Q: The target is a DUF4099 domain-containing protein from Bacteroides faecis: MNTVRFELIELPYPTLARFGLTQEMIEDLPMRVLDEICDGRHSPVLPVRVRDEKGELIESRSRFALVRRDDGRPDVVFYPVLESSPLERYV

The starting antibody Fv, with heavy (HC) and light (LC) chains each numbered sequentially, is: VH: QVQLVETGGGLVQPGGSLRLSCEASEITISKSIMTWVRQAPGKGLEWVSLIFRNGMTLLSDSLKGRFTVSRDNSKNTMNLEMNSLRAGDTAVYYCARPQSFKSSYIGVWGQGTTVTVSS VL: AIQLTQSPSSLSASVGDRVTITCQATHDIGGYLNWYQQKPGKAPKLLIYDASKLHTGVPSRFSGSGFGTTFTFTISSLQPEDIATYFCHQALSLDSIFGPGTKVEIK

Computed backbone of the complex, before any changes:
């Protein structure tokens, strides 16, 4: 449970965009989903883009949550959704 | 006037494949969230997939691994690749444009294309 | 996941009758519920959005109300052209969830 609320304008859009979660896409989410994200709760499962070991862009699935750094800046933690692998347990 | 037209439906045997296309007129498909929705005979509507404006996609969990959605911006089309088809995939397939998730309604629907999977 | 139910599953009424259909959601969805009309062989048509707002060009005999988990759709005076199946629709989640539909016929 997170007691620190985020304002939509302060979201770390550059970091999110590196994973394919553009500001346009985030702003398109349902208002109730945005409200939960801004309360620090987990996002729904979203498509993300990540680079593999060879630098190739691959599509994956993940949730995220907003957190505060020690200096108060907003940051993001990702919770990948993986099939049949050890990492699937993070969901 | 805005129109969505689905093509590619037909009769197919179980295990077969089909590719559906949705062609848009009077709108630019890449500037909208787009969705596929299906309706089995005598049944309700079932969400299949969506494609975000940035090109990323989601599919219904039950269809992941068998279906793929894509968009060809140069042809102003959205496509649904359907593989390993089953009798339960028999339905009319609609492409549709939601206004946005914020407005929470689907304002533009195609006429549908029928997929029949018979044993 | 959020599920929607509708009641009744079908009904018959006379021209001029008031018709009421109920949609129930398993989770609180606020006011994010829409109603569609679907005539045989045709695609759905939006009638009501955000529980109670009438879509452009839709006759005023159609109305909706509700909030949270229980929603109603009303045709104040049934007309012959209103023979159709009516669906509720929740688009709060990324996967659009539809009700099973209510078939409306004329006696």
């Amino acid at each position: 449970m997170n007691t620190v609320r985020f304002e939509l304008i302060e979201l770390p859009y550059p970091t999110l965009a590196r994973f394919g979660l553009t500001q346009e896409m985030i702003e398109d989410l349902p208002m109730r989903v945005l409200d939960e994200i801004c309360d620090g709760r987990h996002s729904p499962v979203l498509p993300v883009r990540v680079r593999d070991e060879k630098g190739e862009l691959i599509e994956s699935r993940s949730r995220f949550a907003l957190v505060r750094r020690d200096d108060g800046r907003p940051d993001v933690v990702f919770y990948p959704v993986l099939e049949s692998s050890p990492l699937e347990r993070y969901v | 006037q805005v129109q969505l037209v689905e093509t590619g439906g037909g009769l197919v045997q179980p295990g077969g494949s089909l590719r559906l296309s949705c062609e848009a007129s009077e709108i630019t498909i890449s500037k909208s969230i787009m969705t596929w929705v299906r309706q089995a005979p005598g049944k309700g509507l079932e969400w299949v997939s969506l494609i975000f404006r940035n090109g990323m996609t989601l599919l219904s969990d039950s269809l992941k691994g068998r279906f793929t959605v894509s968009r060809d911006n140069s042809k102003n089309t959205m496509n649904l690749e359907m593989n390993s088809l089953r009798a339960g995939d028999t339905a009319v397939y609609y492409c549709a444009r939601p206004q946005s998730f914020k407005s929470s309604y689907i304002g533009v629907w195609g006429q549908g294309t029928t997929v029949t999977v018979s044993s | 996941a959020i599920q929607l139910t509708q009641s009744p599953s079908s009904l018959s009424a006379s021209v001029g009758d008031r018709v009421t259909i109920t949609c129930q959601a398993t989770h609180d969805i606020g006011g994010y519920l829409n109603w569609y009309q679907q005539k045989p062989g045709k695609a759905p048509k939006l009638l009501i959005y955000d529980a109670s707002k009438l879509h452009t060009g839709v006759p005023s005999r159609f109305s909706g109300s509700g909030f949270g988990t229980t929603f109603t759709f009303t045709i104040s005076s049934l007309q012959p052209e209103d023979i159709a199946t009516y669906f509720c629709h929740q688009a709060l989640s990324l996967d659009s969830i539809f009700g099973p539909g209510t078939k409306v016929e004329i006696k």

A: Every structure and binding effect here is computed, not measured.

Q: Is binding gained or reduced with HC M56N plus LC I29W?

A: Reduced, by prediction, so the starting design remains the current lead. HC M56 lies against target G20, P47, V48 and R49. Asparagine keeps P47 and hydrogen-bonds to R49 and the G20 backbone, perhaps poor compensation for lost packing. LC 29 only grazes target R32 either way, but may share the blame.

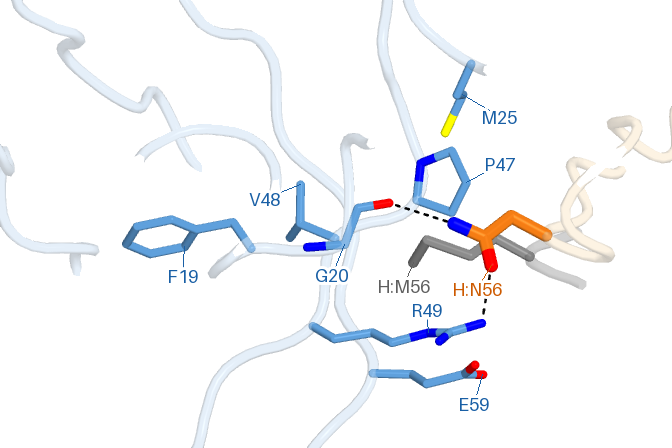
HC M56N near target G20, P47 and R49, with the old side chain gray, the new orange and target residues blue. Dashes in these pictures mark polar contacts in a single prediction; the text counts only contacts that most of the models share.

Q: Is HC K102F with LC G30E worth pursuing?

A: No, it is predicted to bind far worse. HC K102 has no stable target contact in the current lead, and LC G30 only brushes target R32. The variant cannot be placed reliably, so contacts don't explain the drop.

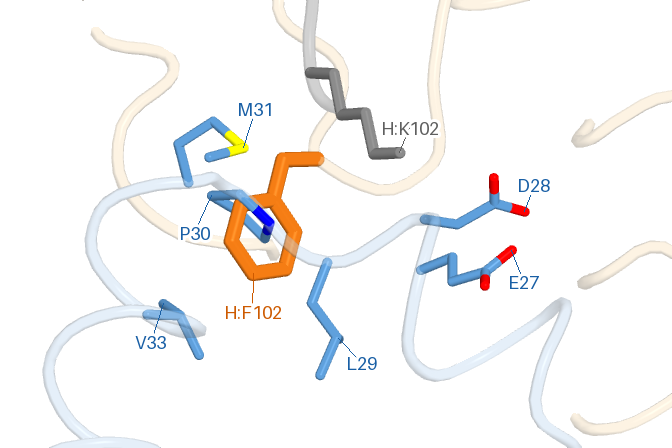
HC K102F, overlaid on the earlier design's pose, near target D28, L29 and M31.

Q: What is your verdict on HC T57S with LC A91L: help, hindrance or neither?

A: A predicted help, and both mutations enter the current lead. Before and after, HC 57 skims target P47 and E59, and LC 91 skims target P30. These contacts reveal neither the cause nor which mutation matters.

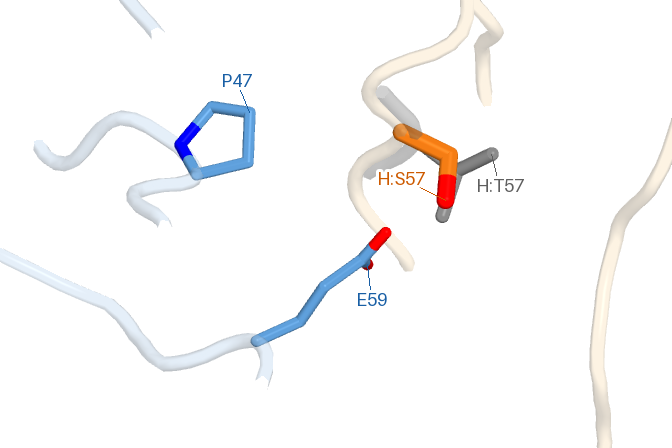
HC T57S beside target P47 and E59.

Q: How does HC F101L alter recognition of the target?

A: Modelled recognition improves, and the mutation is kept. Phenylalanine rests on target D28 and L29, whereas leucine covers L29 and P30. Neighbouring HC K102 gains packing against target D28 and L29 and a hydrogen bond to the L29 backbone, though LC L94 loses target P30. The smaller side chain may let the CDR-H3 loop settle more closely.

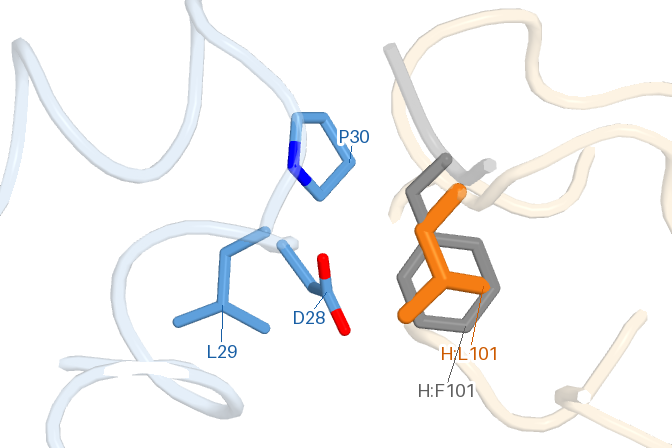
HC F101L beside target D28, L29 and P30.

Q: Would HC I33L bind better or worse than the current lead?

A: Worse, the prediction says. Isoleucine in CDR-H1 just reaches target D28, while leucine makes no lasting contact. So small a contact explains little; isoleucine's branching near the backbone may support the local shape.

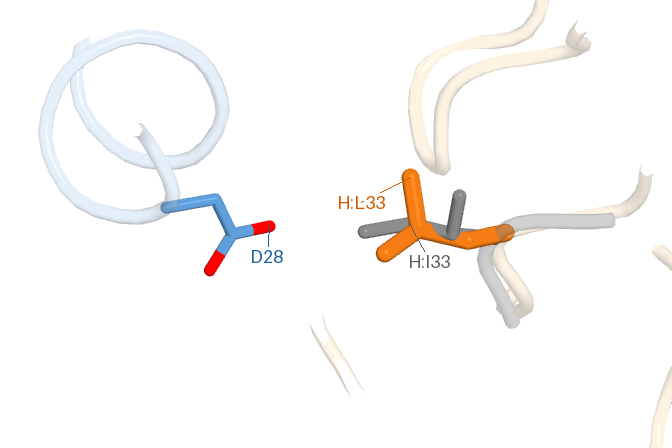
HC I33L near target D28.

Q: Do HC S100T and HC L101S together gain or reduce binding?

A: Neither; predicted binding is about the same, and the current lead stays. Serine gives up packing on target L29 and P30, merely brushing M31, and HC K102 loses its hydrogen bonds to the target backbone. However, HC T100 bonds to the target D28 backbone, while HC S104 and LC L94 pick up target P30. The gains plausibly offset the losses.

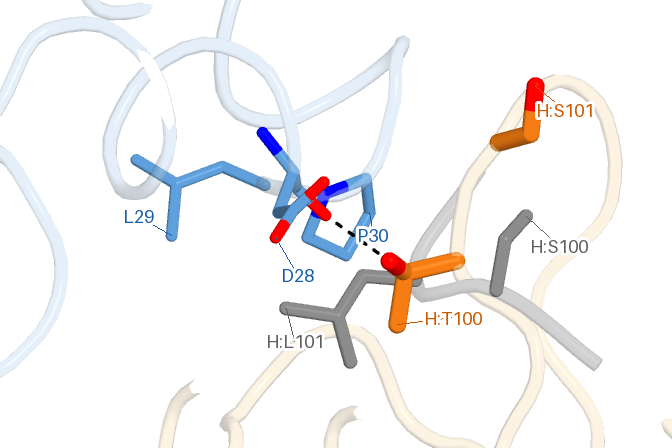
HC S100T and L101S near target D28, L29 and P30, with the old binder overlaid on the new pose.

Q: Is the variant with HC F52R and HC M56N worth pursuing?

A: No, its expected binding is far worse, and it has no reliable placement. In the current lead, HC F52 sits on target M25 and P47, and HC M56 also covers P47. Making both polar probably spoils a hydrophobic patch, though this round cannot separate their effects.

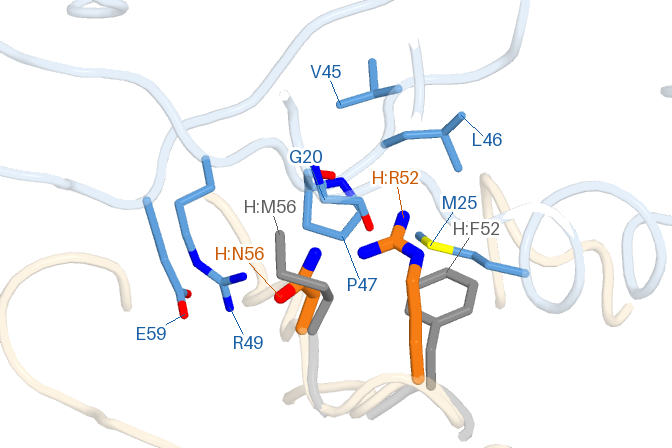
HC F52R and M56N, overlaid on the earlier design's pose, near target M25, P47 and R49.

Q: Is LC L92P a help, a hindrance or neither?

A: A hindrance to computed binding. This CDR-L3 leucine nestles against target P30, R32 and V33. Proline holds none of them, and the salt bridge from LC D28 to target R32 also goes. Proline's short, rigid ring may both remove packing and distort the loop.

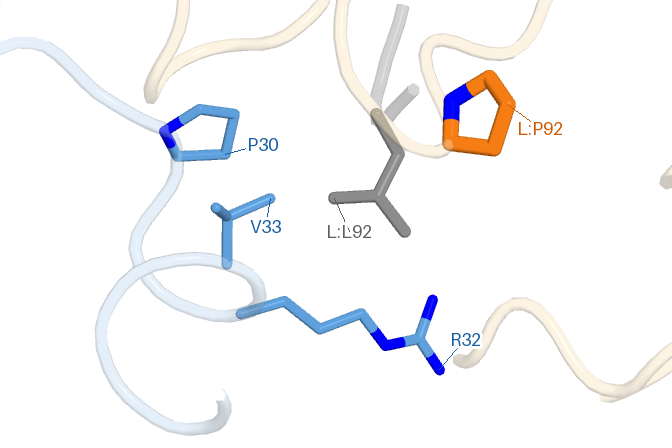
LC L92P beside target P30, R32 and V33.

Q: What does LC Y32Q do to recognition?

A: Predicted recognition is essentially unchanged, so tyrosine stays. It leans on target R32, which glutamine hardly reaches, while LC L94 gains target P30 in the variant. The aromatic ring appears dispensable.

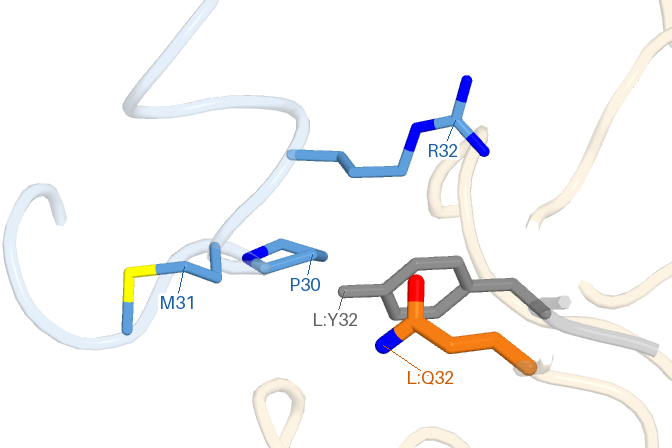
LC Y32Q near target P30, M31 and R32.

Q: Would HC R53N with HC L101T bind better or worse than the current lead?

A: Worse, as modelled. HC R53 forms salt bridges with target E24 and D28; asparagine instead contacts E24 and M25 and hydrogen-bonds to their backbones. At HC 101, packing shifts from target L29 and P30 to D28. Losing the positive charge is a likely cost, but either mutation could contribute.

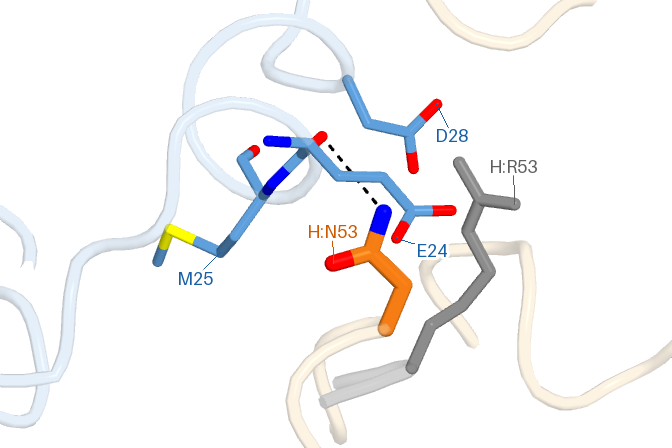
HC R53N beside target E24, M25 and D28.

Q: Is binding gained or reduced with HC S57I plus HC L101D?

A: Reduced, in the prediction. HC 57 stays peripheral, grazing target P47. Aspartate loses leucine's hold on target L29 and P30, and HC K102 loses contacts with target E27 and D28. A new salt bridge from LC D50 to target R32 does not rescue the pair. Negative charge may be unwelcome near the target's acidic E27 and D28.

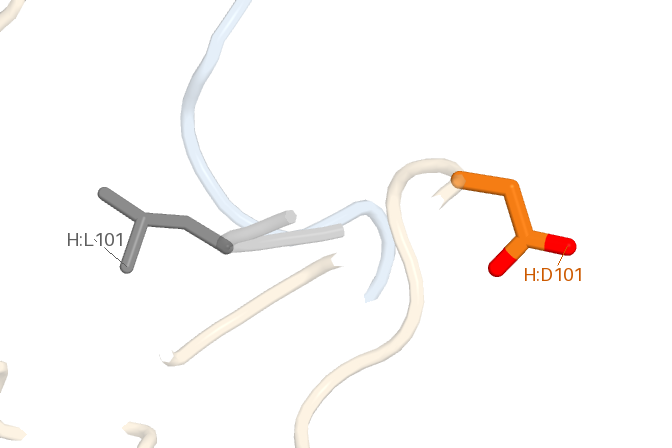
HC L101D, with the old binder overlaid on the new pose and no target residue close enough to draw.

Q: Is HC F52Y with HC N54G worth taking further?

A: No, predicted binding is far worse, with no trustworthy pose. In the current lead, HC F52 contacts target M25 and P47, while HC N54 hydrogen-bonds to target T22 and the G20 backbone. Glycine cannot make side-chain bonds, and tyrosine's hydroxyl might fit poorly, but both explanations are untested individually.

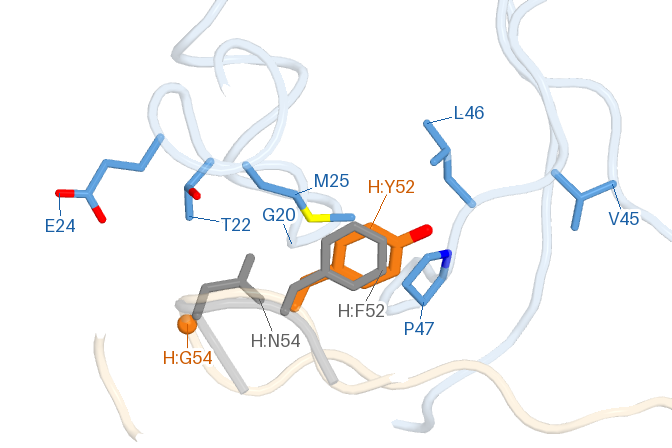
HC F52Y and N54G near target G20, T22, M25 and P47.

Q: Your verdict on HC K102W with LC Y32F: help, hindrance or neither?

A: A large predicted hindrance. HC K102 hydrogen-bonds to the backbones of target E27 and L29 and lies along D28, L29 and M31; tryptophan keeps only M31. LC 32 still meets target R32, though LC L92 loses target P30. That suggests, without isolating it, that lysine's slender chain and amino tip matter.

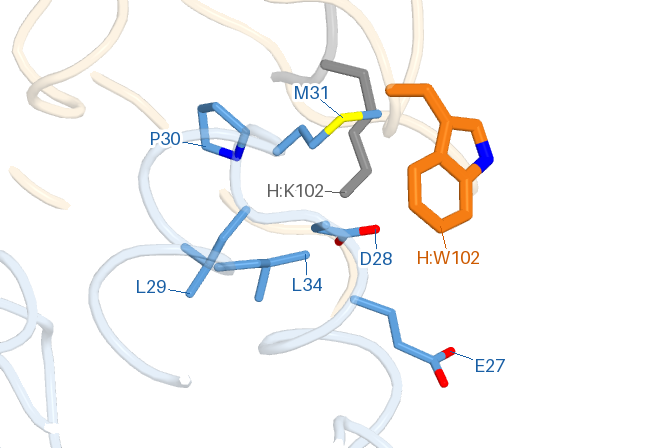
HC K102W among target E27, D28, L29 and M31.

Q: How does LC D95E alter recognition?

A: Computed recognition stays about level, and the mutation is not kept. Neither acidic side chain makes a steady target contact, so the extra length seems to offer nothing.

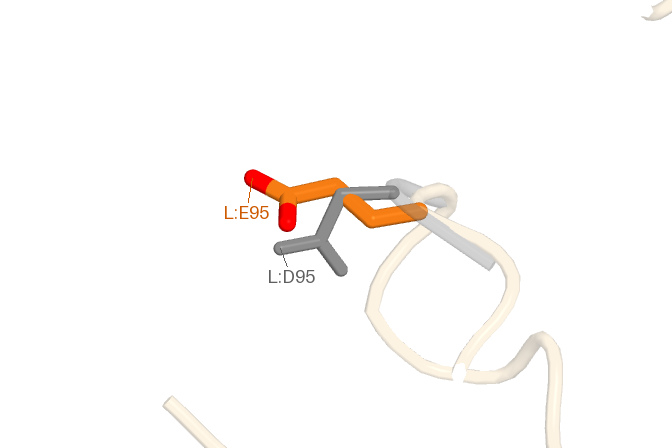
LC D95E, with no target residue close enough to draw.

Q: Would HC R53A bind better or worse than the current lead?

A: Far worse, by prediction. Alanine loses the salt bridges to target E24 and D28, scarcely reaching the latter, and HC N54 loses its bond to target T22. As a lone mutation, it points to this arginine as an anchor.

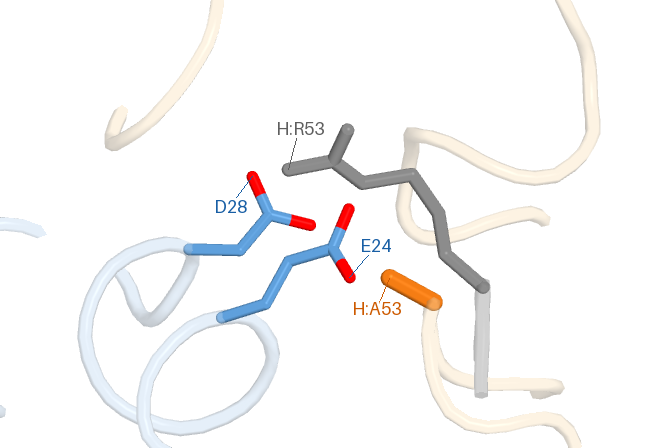
HC R53A beside target E24 and D28.

Q: Is binding gained or reduced with HC R53H?

A: Greatly reduced, as modelled. Histidine still touches target E24 but forms neither salt bridge, and HC N54 and K102 each lose hydrogen bonding. Being shorter and mostly neutral, it probably lacks the reach and charge this acidic patch favors.

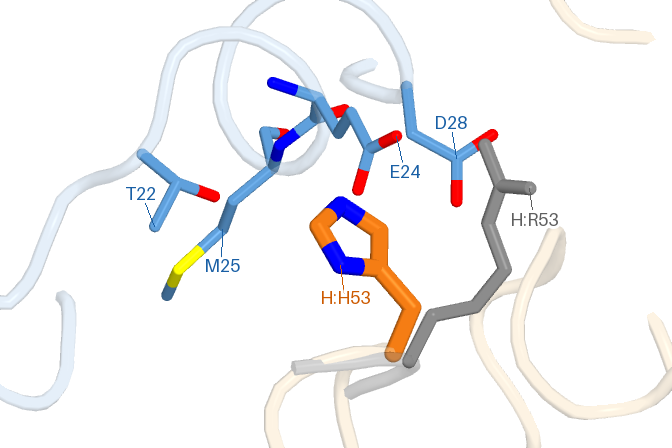
HC R53H near target T22, E24, M25 and D28.

Q: Which design comes out best overall?

A: The one carrying HC T57S, HC F101L and LC A91L. It is predicted to bind far better than the start, with a confidently modelled interface: VH: QVQLVETGGGLVQPGGSLRLSCEASEITISKSIMTWVRQAPGKGLEWVSLIFRNGMSLLSDSLKGRFTVSRDNSKNTMNLEMNSLRAGDTAVYYCARPQSLKSSYIGVWGQGTTVTVSS VL: AIQLTQSPSSLSASVGDRVTITCQATHDIGGYLNWYQQKPGKAPKLLIYDASKLHTGVPSRFSGSGFGTTFTFTISSLQPEDIATYFCHQLLSLDSIFGPGTKVEIK

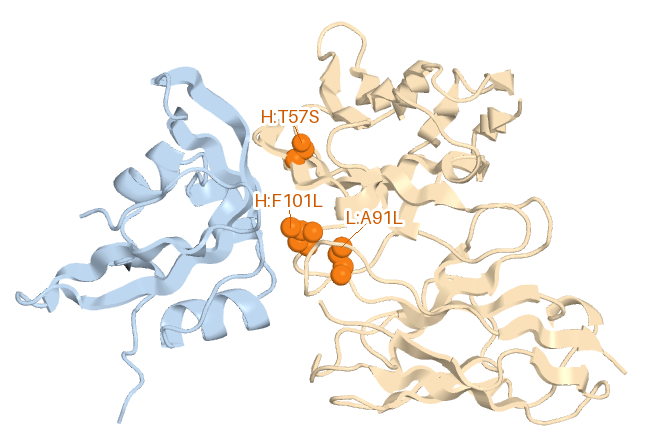
The final complex, with the target pale blue, the binder pale orange and side chains differing from the start as orange spheres.

Q: What does this target want from a binder?

A: The predictions favor a long, positive side chain at HC 53, where arginine bridges target E24 and D28. They also favor hydrophobic cover: leucine over phenylalanine at HC 101 against target L29 and P30, and leucine at LC 92 against target P30, R32 and V33. Serine is tolerated at HC 101 when accompanied by HC S100T.

Paired mutations suggest, less firmly, keeping hydrophobic HC F52 and M56 around target P47, and HC N54 and K102 for hydrogen bonds to the target backbone. HC S57 and LC L91 are favored together for unclear reasons, while LC 32 and 95 allow some change.

The predictions argue against neutral replacements at HC 53, proline at LC 92 and leucine at HC 33, and more tentatively against an acid at HC 101 or bulky aromatics at HC 102.